# Minibinder design against a Chloroflexota cyclic nucleotide-binding domain

A lone tryptophan marks this site on a cyclic nucleotide-binding domain-containing protein from Chloroflexota. Around it lie a proline-rich loop and a long helical surface with both nonpolar and charged side chains. The binder has 89 residues and meets the site mainly through its second and third helices.

Target sequence: MVTTERLKEAGIFQGISDKEMQMVRSSVVSVRQVPEGKVIFSENEESANLYVVDSGRVNLDIEAVPDTHLQVASLTHNAVFGWEALVPPYRYTTTARAVSNSTLIELDGAKMRRLCESHPDICARVMEHVVRIAADQLAATRQQMFMLLHSK

Starting binder: MSLEELARKYIAAAERIVGNPEGLTRGEKALYHFLEYQARPLLETDDPRRRRALIRVIKAVLRVLARYSPEMAEHYEEFLEFLREERRR

Predicted structure:
Amino acid sequence: MVTTERLKEAGIFQGISDKEMQMVRSSVVSVRQVPEGKVIFSENEESANLYVVDSGRVNLDIEAVPDTHLQVASLTHNAVFGWEALVPPYRYTTTARAVSNSTLIELDGAKMRRLCESHPDICARVMEHVVRIAADQLAATRQQMFMLLHSK
Amino acid sequence: MSLEELARKYIAAAERIVGNPEGLTRGEKALYHFLEYQARPLLETDDPRRRRALIRVIKAVLRVLARYSPEMAEHYEEFLEFLREERRR
Repeated sequence: MVTTERLKEAGIFQGISDKEMQMVRSSVVSVRQVPEGKVIFSENEESANLYVVDSGRVNLDIEAVPDTHLQVASLTHNAVFGWEALVPPYRYTTTARAVSNSTLIELDGAKMRRLCESHPDICARVMEHVVRIAADQLAATRQQMFMLLHSK
Repeated sequence: MSLEELARKYIAAAERIVGNPEGLTRGEKALYHFLEYQARPLLETDDPRRRRALIRVIKAVLRVLARYSPEMAEHYEEFLEFLREERRR
């Protein structure tokens, strides 16, 4: 279904060999069609899976203060979200919603974590990309919160 | 200072910060959990490949946290000095 060549295009898997990508491919749960408007996961839910956007658009937002929701990312082809499935405490830090009809590649977090335990070199490359994604989301969060708190 | 001593410092700092998380977003807390998650195995494994992998990720997490925390910036600089010392051997 999903080829190793297709998976390799996602930024999180850059630098991983074709042979190593075979092991990553075994973590693919599904390729899902999600309609515009569908909530994929909610902030603070247990994070079972991570996702690659194959097509469409997914927005990430947070509830920065009670009843105030801020968009921290808008993701398209090859973007990765749900990285929280790979790191404790395994809870999503954002709410993800499809804002157009979308196709998502879904990877099982538990299988990816087991791969990390058995293959440290694969793990390090994946986790370095996870750090970058998390850092970008944090930077966006702090910018949005700064603008909210200081624009009054 | 040994790698194990550094790992213990990062674990202790992460646990303390997560235990009193006032003013932290979920994303920030997740990065402190991430730091602990990478540092703790250094106390448990002698495998050089696994240790090198953990070091790479710890460096990346410390670099991110250093942007937002003076304490983590000090830890990051200390970690960079440790890595420079290792290269001189």

Nothing here has been assayed, and all structures and effects on binding are model predictions. Each mutant carries one swap in the binder and is compared with the reference, the best design up to that point.

## 1. E28V

Binder Glu28, in helix 2, lies against the target's Leu138 and forms a salt bridge with Arg142. Against the reference, here the starting design, E28V is predicted to give a far poorer binder. No reliable pose emerges, so its contacts are unknown. Losing the charge partner for Arg142 is a plausible cause.

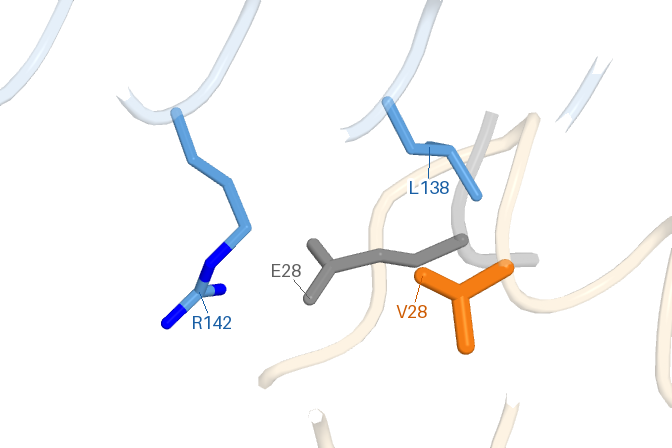
E28V beside target Leu138 and Arg142, with the old side chain gray, the new one orange and target residues blue. These views use one predicted model apiece and draw its polar contacts as dashes; a bond that most other predictions lack is treated as absent in the text.

## 2. P41K

Binder Pro41, in helix 2, has no consistent contact with the target. With P41K, predicted binding improves, and this mutant becomes the reference. Lys41 forms a salt bridge with target Glu117, whose backbone also gains a hydrogen bond from binder Arg50, while a few nonpolar contacts shift. Both the added charge and the removal of a proline from a helix may help.

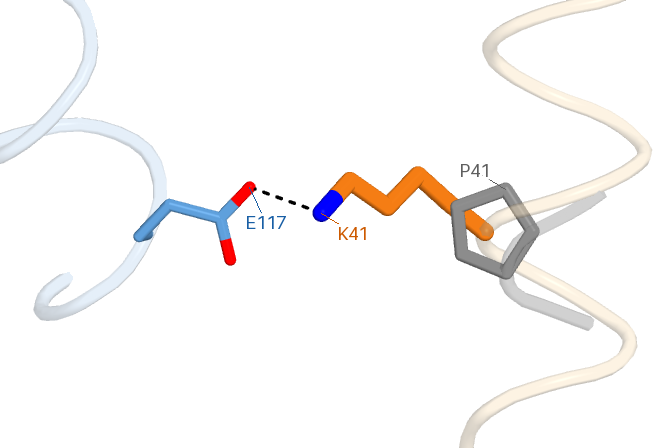
P41K with target Glu117.

## 3. V64Y

Binder Val64, in helix 3, rests on the target's Ala135. Modelling V64Y suggests much poorer binding. The tyrosine reaches Val131 and Arg132 as well, but binder Ala60 loses Val131. The ring probably holds apart two closely fitted helices.

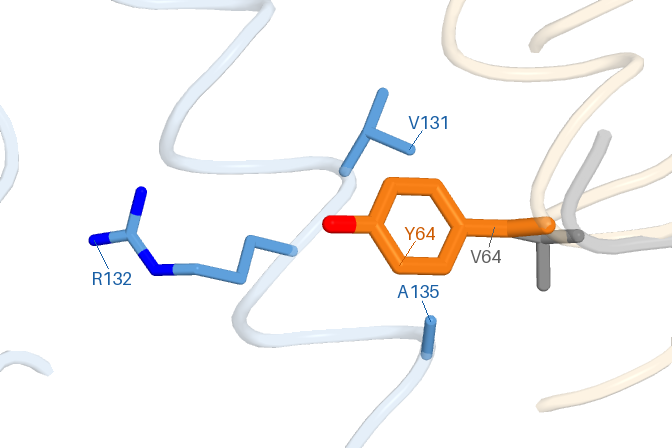
V64Y with target Val131, Arg132 and Ala135.

## 4. R26Y

Binder Arg26, in helix 2, touches the target's loop residues Glu43, Asn44 and Thr93, with a salt bridge to Glu43. R26Y likely disfavors complex formation. Tyrosine keeps all three neighbors but not the salt bridge, and binder Thr25 loses target Thr141. Bulk apparently cannot substitute for charge here.

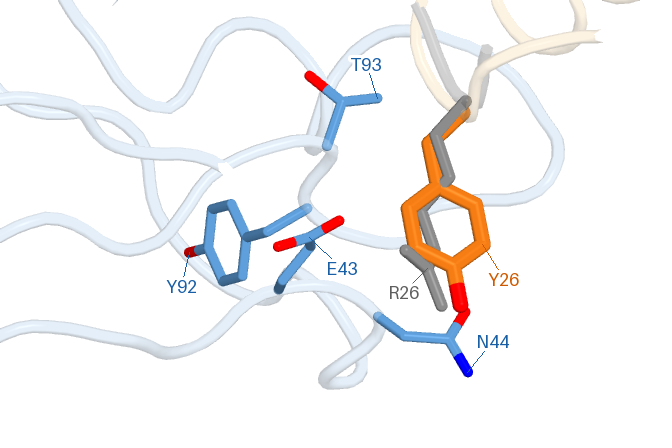
R26Y with target Glu43, Asn44, Tyr92 and Thr93.

## 5. R26P

The same arginine, paired with target Glu43, now becomes proline. The R26P mutant is expected to bind less avidly than the reference. Proline touches only Thr93. Both swaps at this position remove the salt bridge, which points to a need for a long, positive side chain.

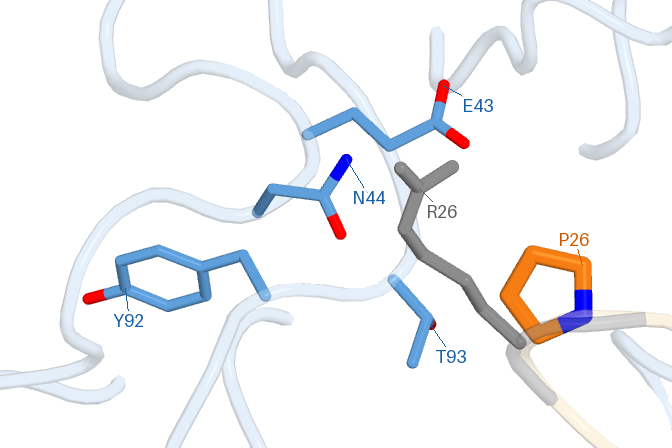
R26P with target Glu43, Asn44, Tyr92 and Thr93.

## 6. Y68L

Binder Tyr68, in helix 3, leans on the target's Leu138 and Arg142. Y68L is predicted to leave a far poorer binder than the reference. Leucine keeps both partners, though binder Thr25 and Leu31 lose target Thr141 and Ala134, and binder Val64 gains Val131. Without the ring and its polar tip, the binder may sit differently along the target helix.

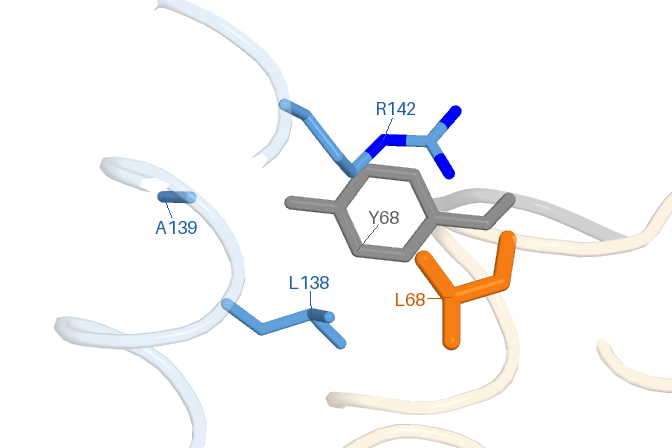
Y68L with target Leu138, Ala139 and Arg142.

## 7. V61W

Binder Val61, in helix 3, meets the target's Val131. With V61W, computed binding deteriorates sharply. Tryptophan still touches Val131, but binder Ala60 no longer does, and binder Thr25 loses Thr141. The indole is probably too big for this space.

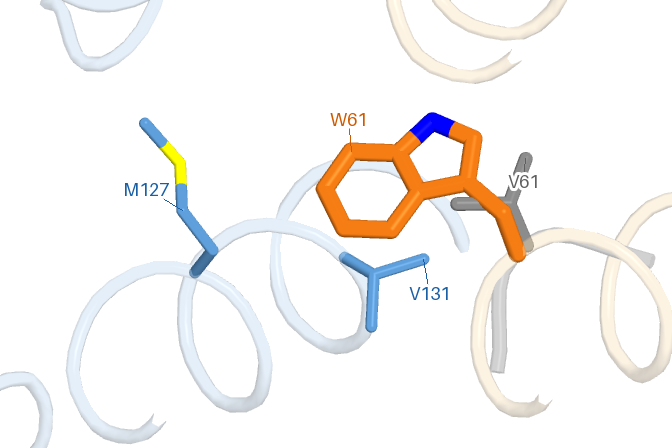
V61W with target Met127 and Val131.

## 8. A30I

Binder Ala30, in helix 2, sits against the target's Trp83. Modelling A30I suggests far weaker binding. Isoleucine adds contacts with Val87, Pro89 and Thr93, while binder Thr25, Arg26 and Leu31 each lose a partner. The larger side chain seems to lift this end of helix 2 away from the target.

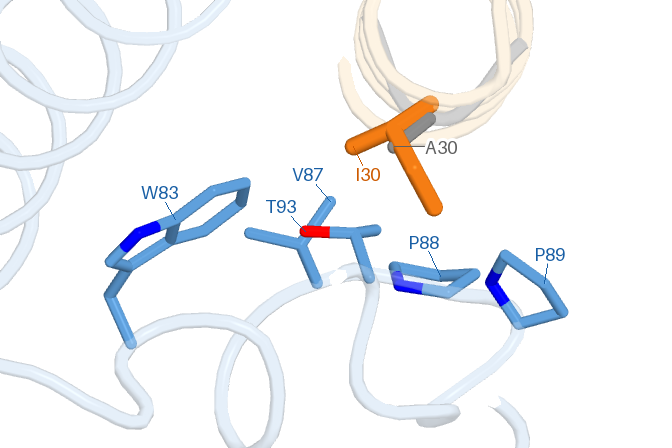
A30I with target Trp83, Val87, Pro88, Pro89 and Thr93.

## 9. Y37F

Binder Tyr37, in helix 2, lies on the target's Pro88. Y37F likely leaves complex formation about unchanged, and the reference keeps its tyrosine. Phenylalanine makes the same contact, so the hydroxyl appears to add little.

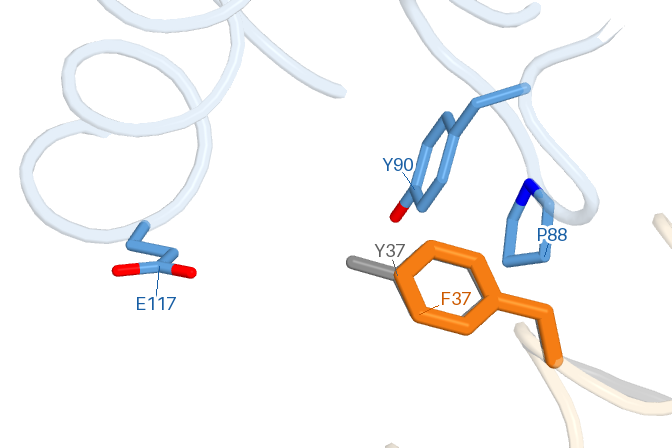
Y37F with target Pro88, Tyr90 and Glu117.

## 10. Y68D

Binder Tyr68, next to target Leu138 and Arg142, becomes aspartate. This mutant is expected to bind less avidly than the reference. Asp68 forms a salt bridge with Arg142 but gives up Leu138, and binder Thr25 loses Thr141. The new charge pair seems to repay only part of the lost packing.

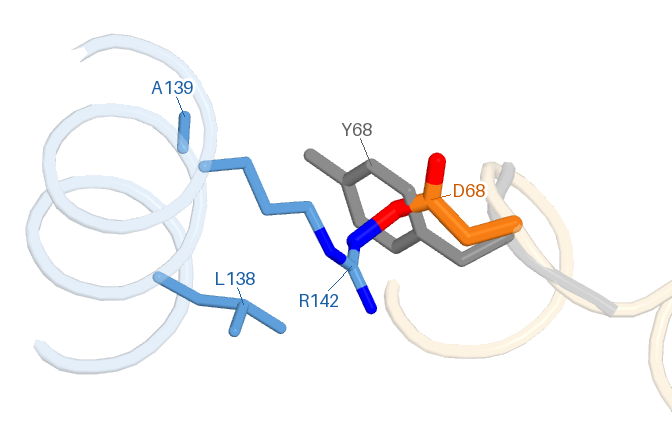
Y68D with target Leu138, Ala139 and Arg142.

## 11. Y68F

Y68F removes only the hydroxyl from the binder tyrosine that touches target Leu138 and Arg142. It is predicted to give a poorer binder than the reference. Phenylalanine keeps both contacts and adds Ala139, while binder Val64 takes over from Ala60 at target Val131. The contacts do not explain the drop, but the three swaps at this position suggest that ring and polar tip both matter.

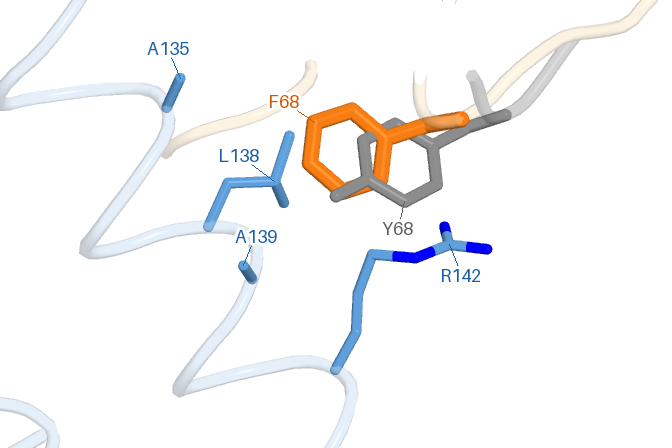
Y68F with target Ala135, Leu138, Ala139 and Arg142.

## 12. K41R

Binder Lys41 forms a salt bridge with the target's Glu117. With K41R, predicted binding holds roughly steady, and lysine stays. Arginine only grazes Cys116, Glu117 and Cys123. A fixed salt bridge therefore looks dispensable, and the earlier gain may owe more to nearby positive charge or to the absence of proline.

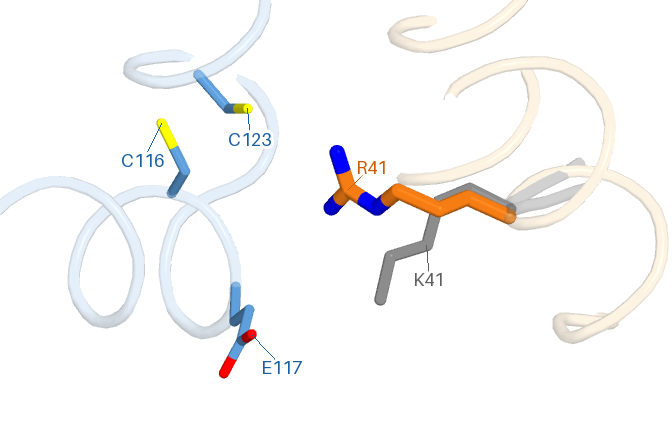
K41R with target Cys116, Glu117 and Cys123.

## 13. Y37E

Binder Tyr37, resting on target Pro88, becomes glutamate. Modelling Y37E suggests better binding, and the reference now carries P41K+Y37E. Glu37 keeps Pro88 and hydrogen-bonds to Tyr90. Binder His33 and Arg56 gain target Pro88 and Ala124, while binder Leu31 loses Ala134. Glutamate probably suits this loop because its stem covers the proline while its carboxylate accepts a hydrogen bond.

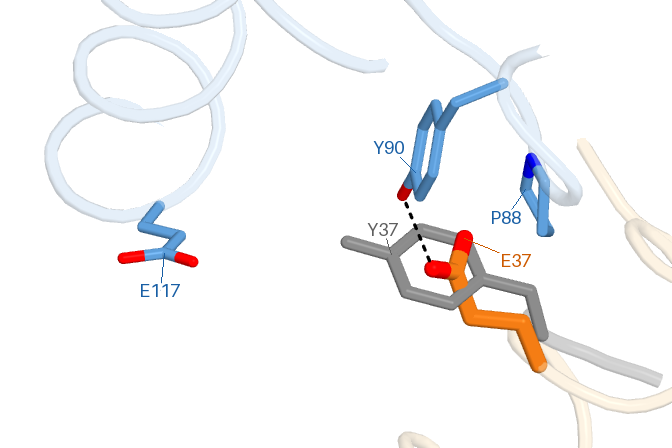
Y37E with target Pro88, Tyr90 and Glu117.

## 14. E37G

Binder Glu37 touches target Pro88 and hydrogen-bonds to Tyr90. E37G is predicted to disfavor complex formation strongly. Glycine makes no lasting contact, and binder His33 and Arg56 lose the partners they had just gained. The loop seems to need a side chain here, and glycine may also loosen helix 2.

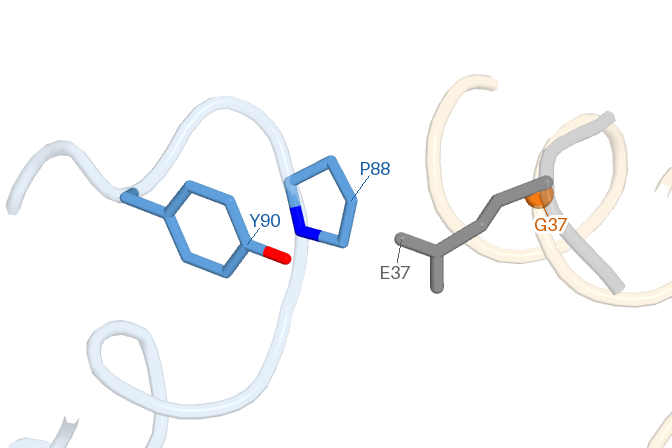
E37G with target Pro88 and Tyr90.

## 15. A53I

Binder Ala53, in helix 3, abuts the target's Pro120. The A53I mutant is expected to bind far less avidly than the reference. Isoleucine also reaches Ala124, but binder Arg56 stops packing against Ala124 and Glu128. As at position 30, a branched side chain appears to crowd a tight fit.

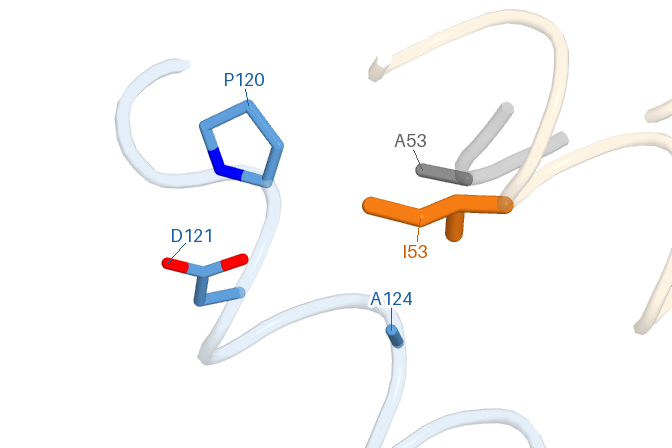
A53I with target Pro120, Asp121 and Ala124.

## 16. G27Q

Binder Gly27, in helix 2, only brushes the target's Thr93. G27Q is predicted to give a better binder and becomes the reference. Gln27 nestles among Trp83, Thr93, Gln137 and Leu138 and hydrogen-bonds to Thr141. It probably fills an empty, partly polar space without displacing its neighbors.

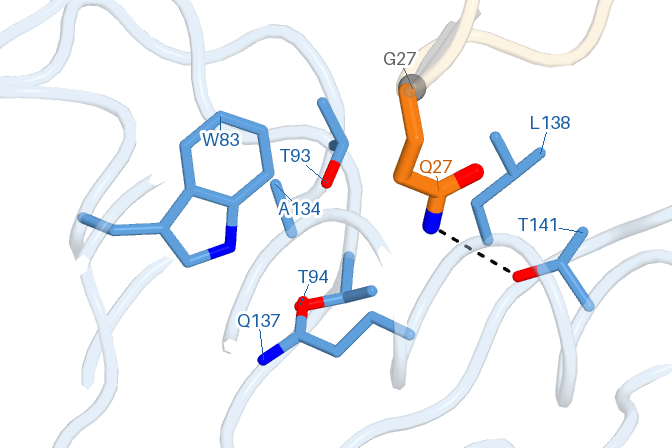
G27Q with target Trp83, Thr93, Thr94, Ala134, Gln137, Leu138 and Thr141.

## 17. V61H

Binder Val61, against target Val131, becomes histidine. With V61H, computed binding deteriorates greatly. Histidine keeps Val131 and binder Leu31 regains Ala134, but binder Arg56 and Val57 lose Ala124, and binder Phe34 loses Pro88. As with tryptophan, a ring seems to fit poorly, and burying a polar one may add to the cost.

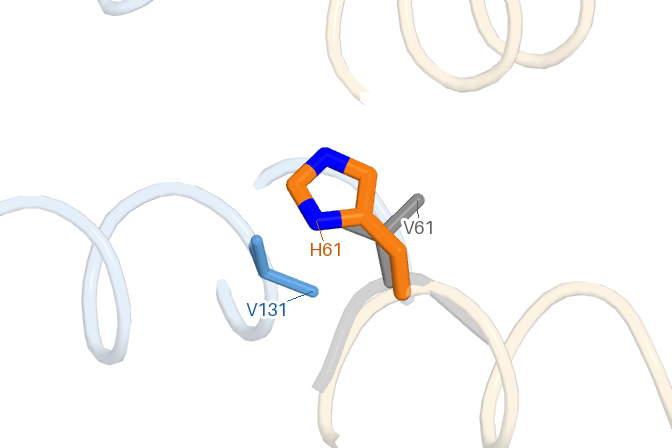
V61H with target Val131.

## The best design

The best design carries G27Q+Y37E+P41K. It is predicted to bind far better than the start, and its interface is modelled with confidence. Lys41 shows no steady target contact in this final model, another reason to be cautious about its salt bridge.

Final binder: MSLEELARKYIAAAERIVGNPEGLTRQEKALYHFLEEQARKLLETDDPRRRRALIRVIKAVLRVLARYSPEMAEHYEEFLEFLREERRR

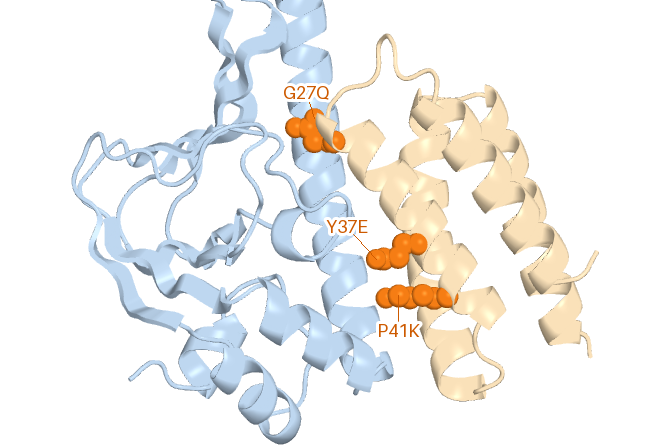
The whole final complex, with the target pale blue, the binder pale orange and side chains that differ from the start as orange spheres.

## What this target wants

The predictions favor a close-fitting nonpolar center. Binder Ala30 suits target Trp83, Ala53 suits Pro120, and Val61 and Val64 suit Val131 and Ala135. Every larger side chain tried at these positions lowers predicted binding greatly, even when it touches more of the target. Binder Phe34, Val57 and Ala60 complete this patch but are untested.

Around the center, the predictions favor side chains with polar ends: binder Arg26 for target Glu43, Gln27 for Thr141 and the space beside Trp83, Glu28 for Arg142, and Glu37 for Pro88 and Tyr90. Position 68 does best with tyrosine against Leu138 and Arg142, and position 41 takes lysine or arginine near Glu117.

The changes to avoid are added bulk in the center, loss of charge at 26 or 28, glycine at 27 or 37, proline at 26 or 41, and trimming Tyr68.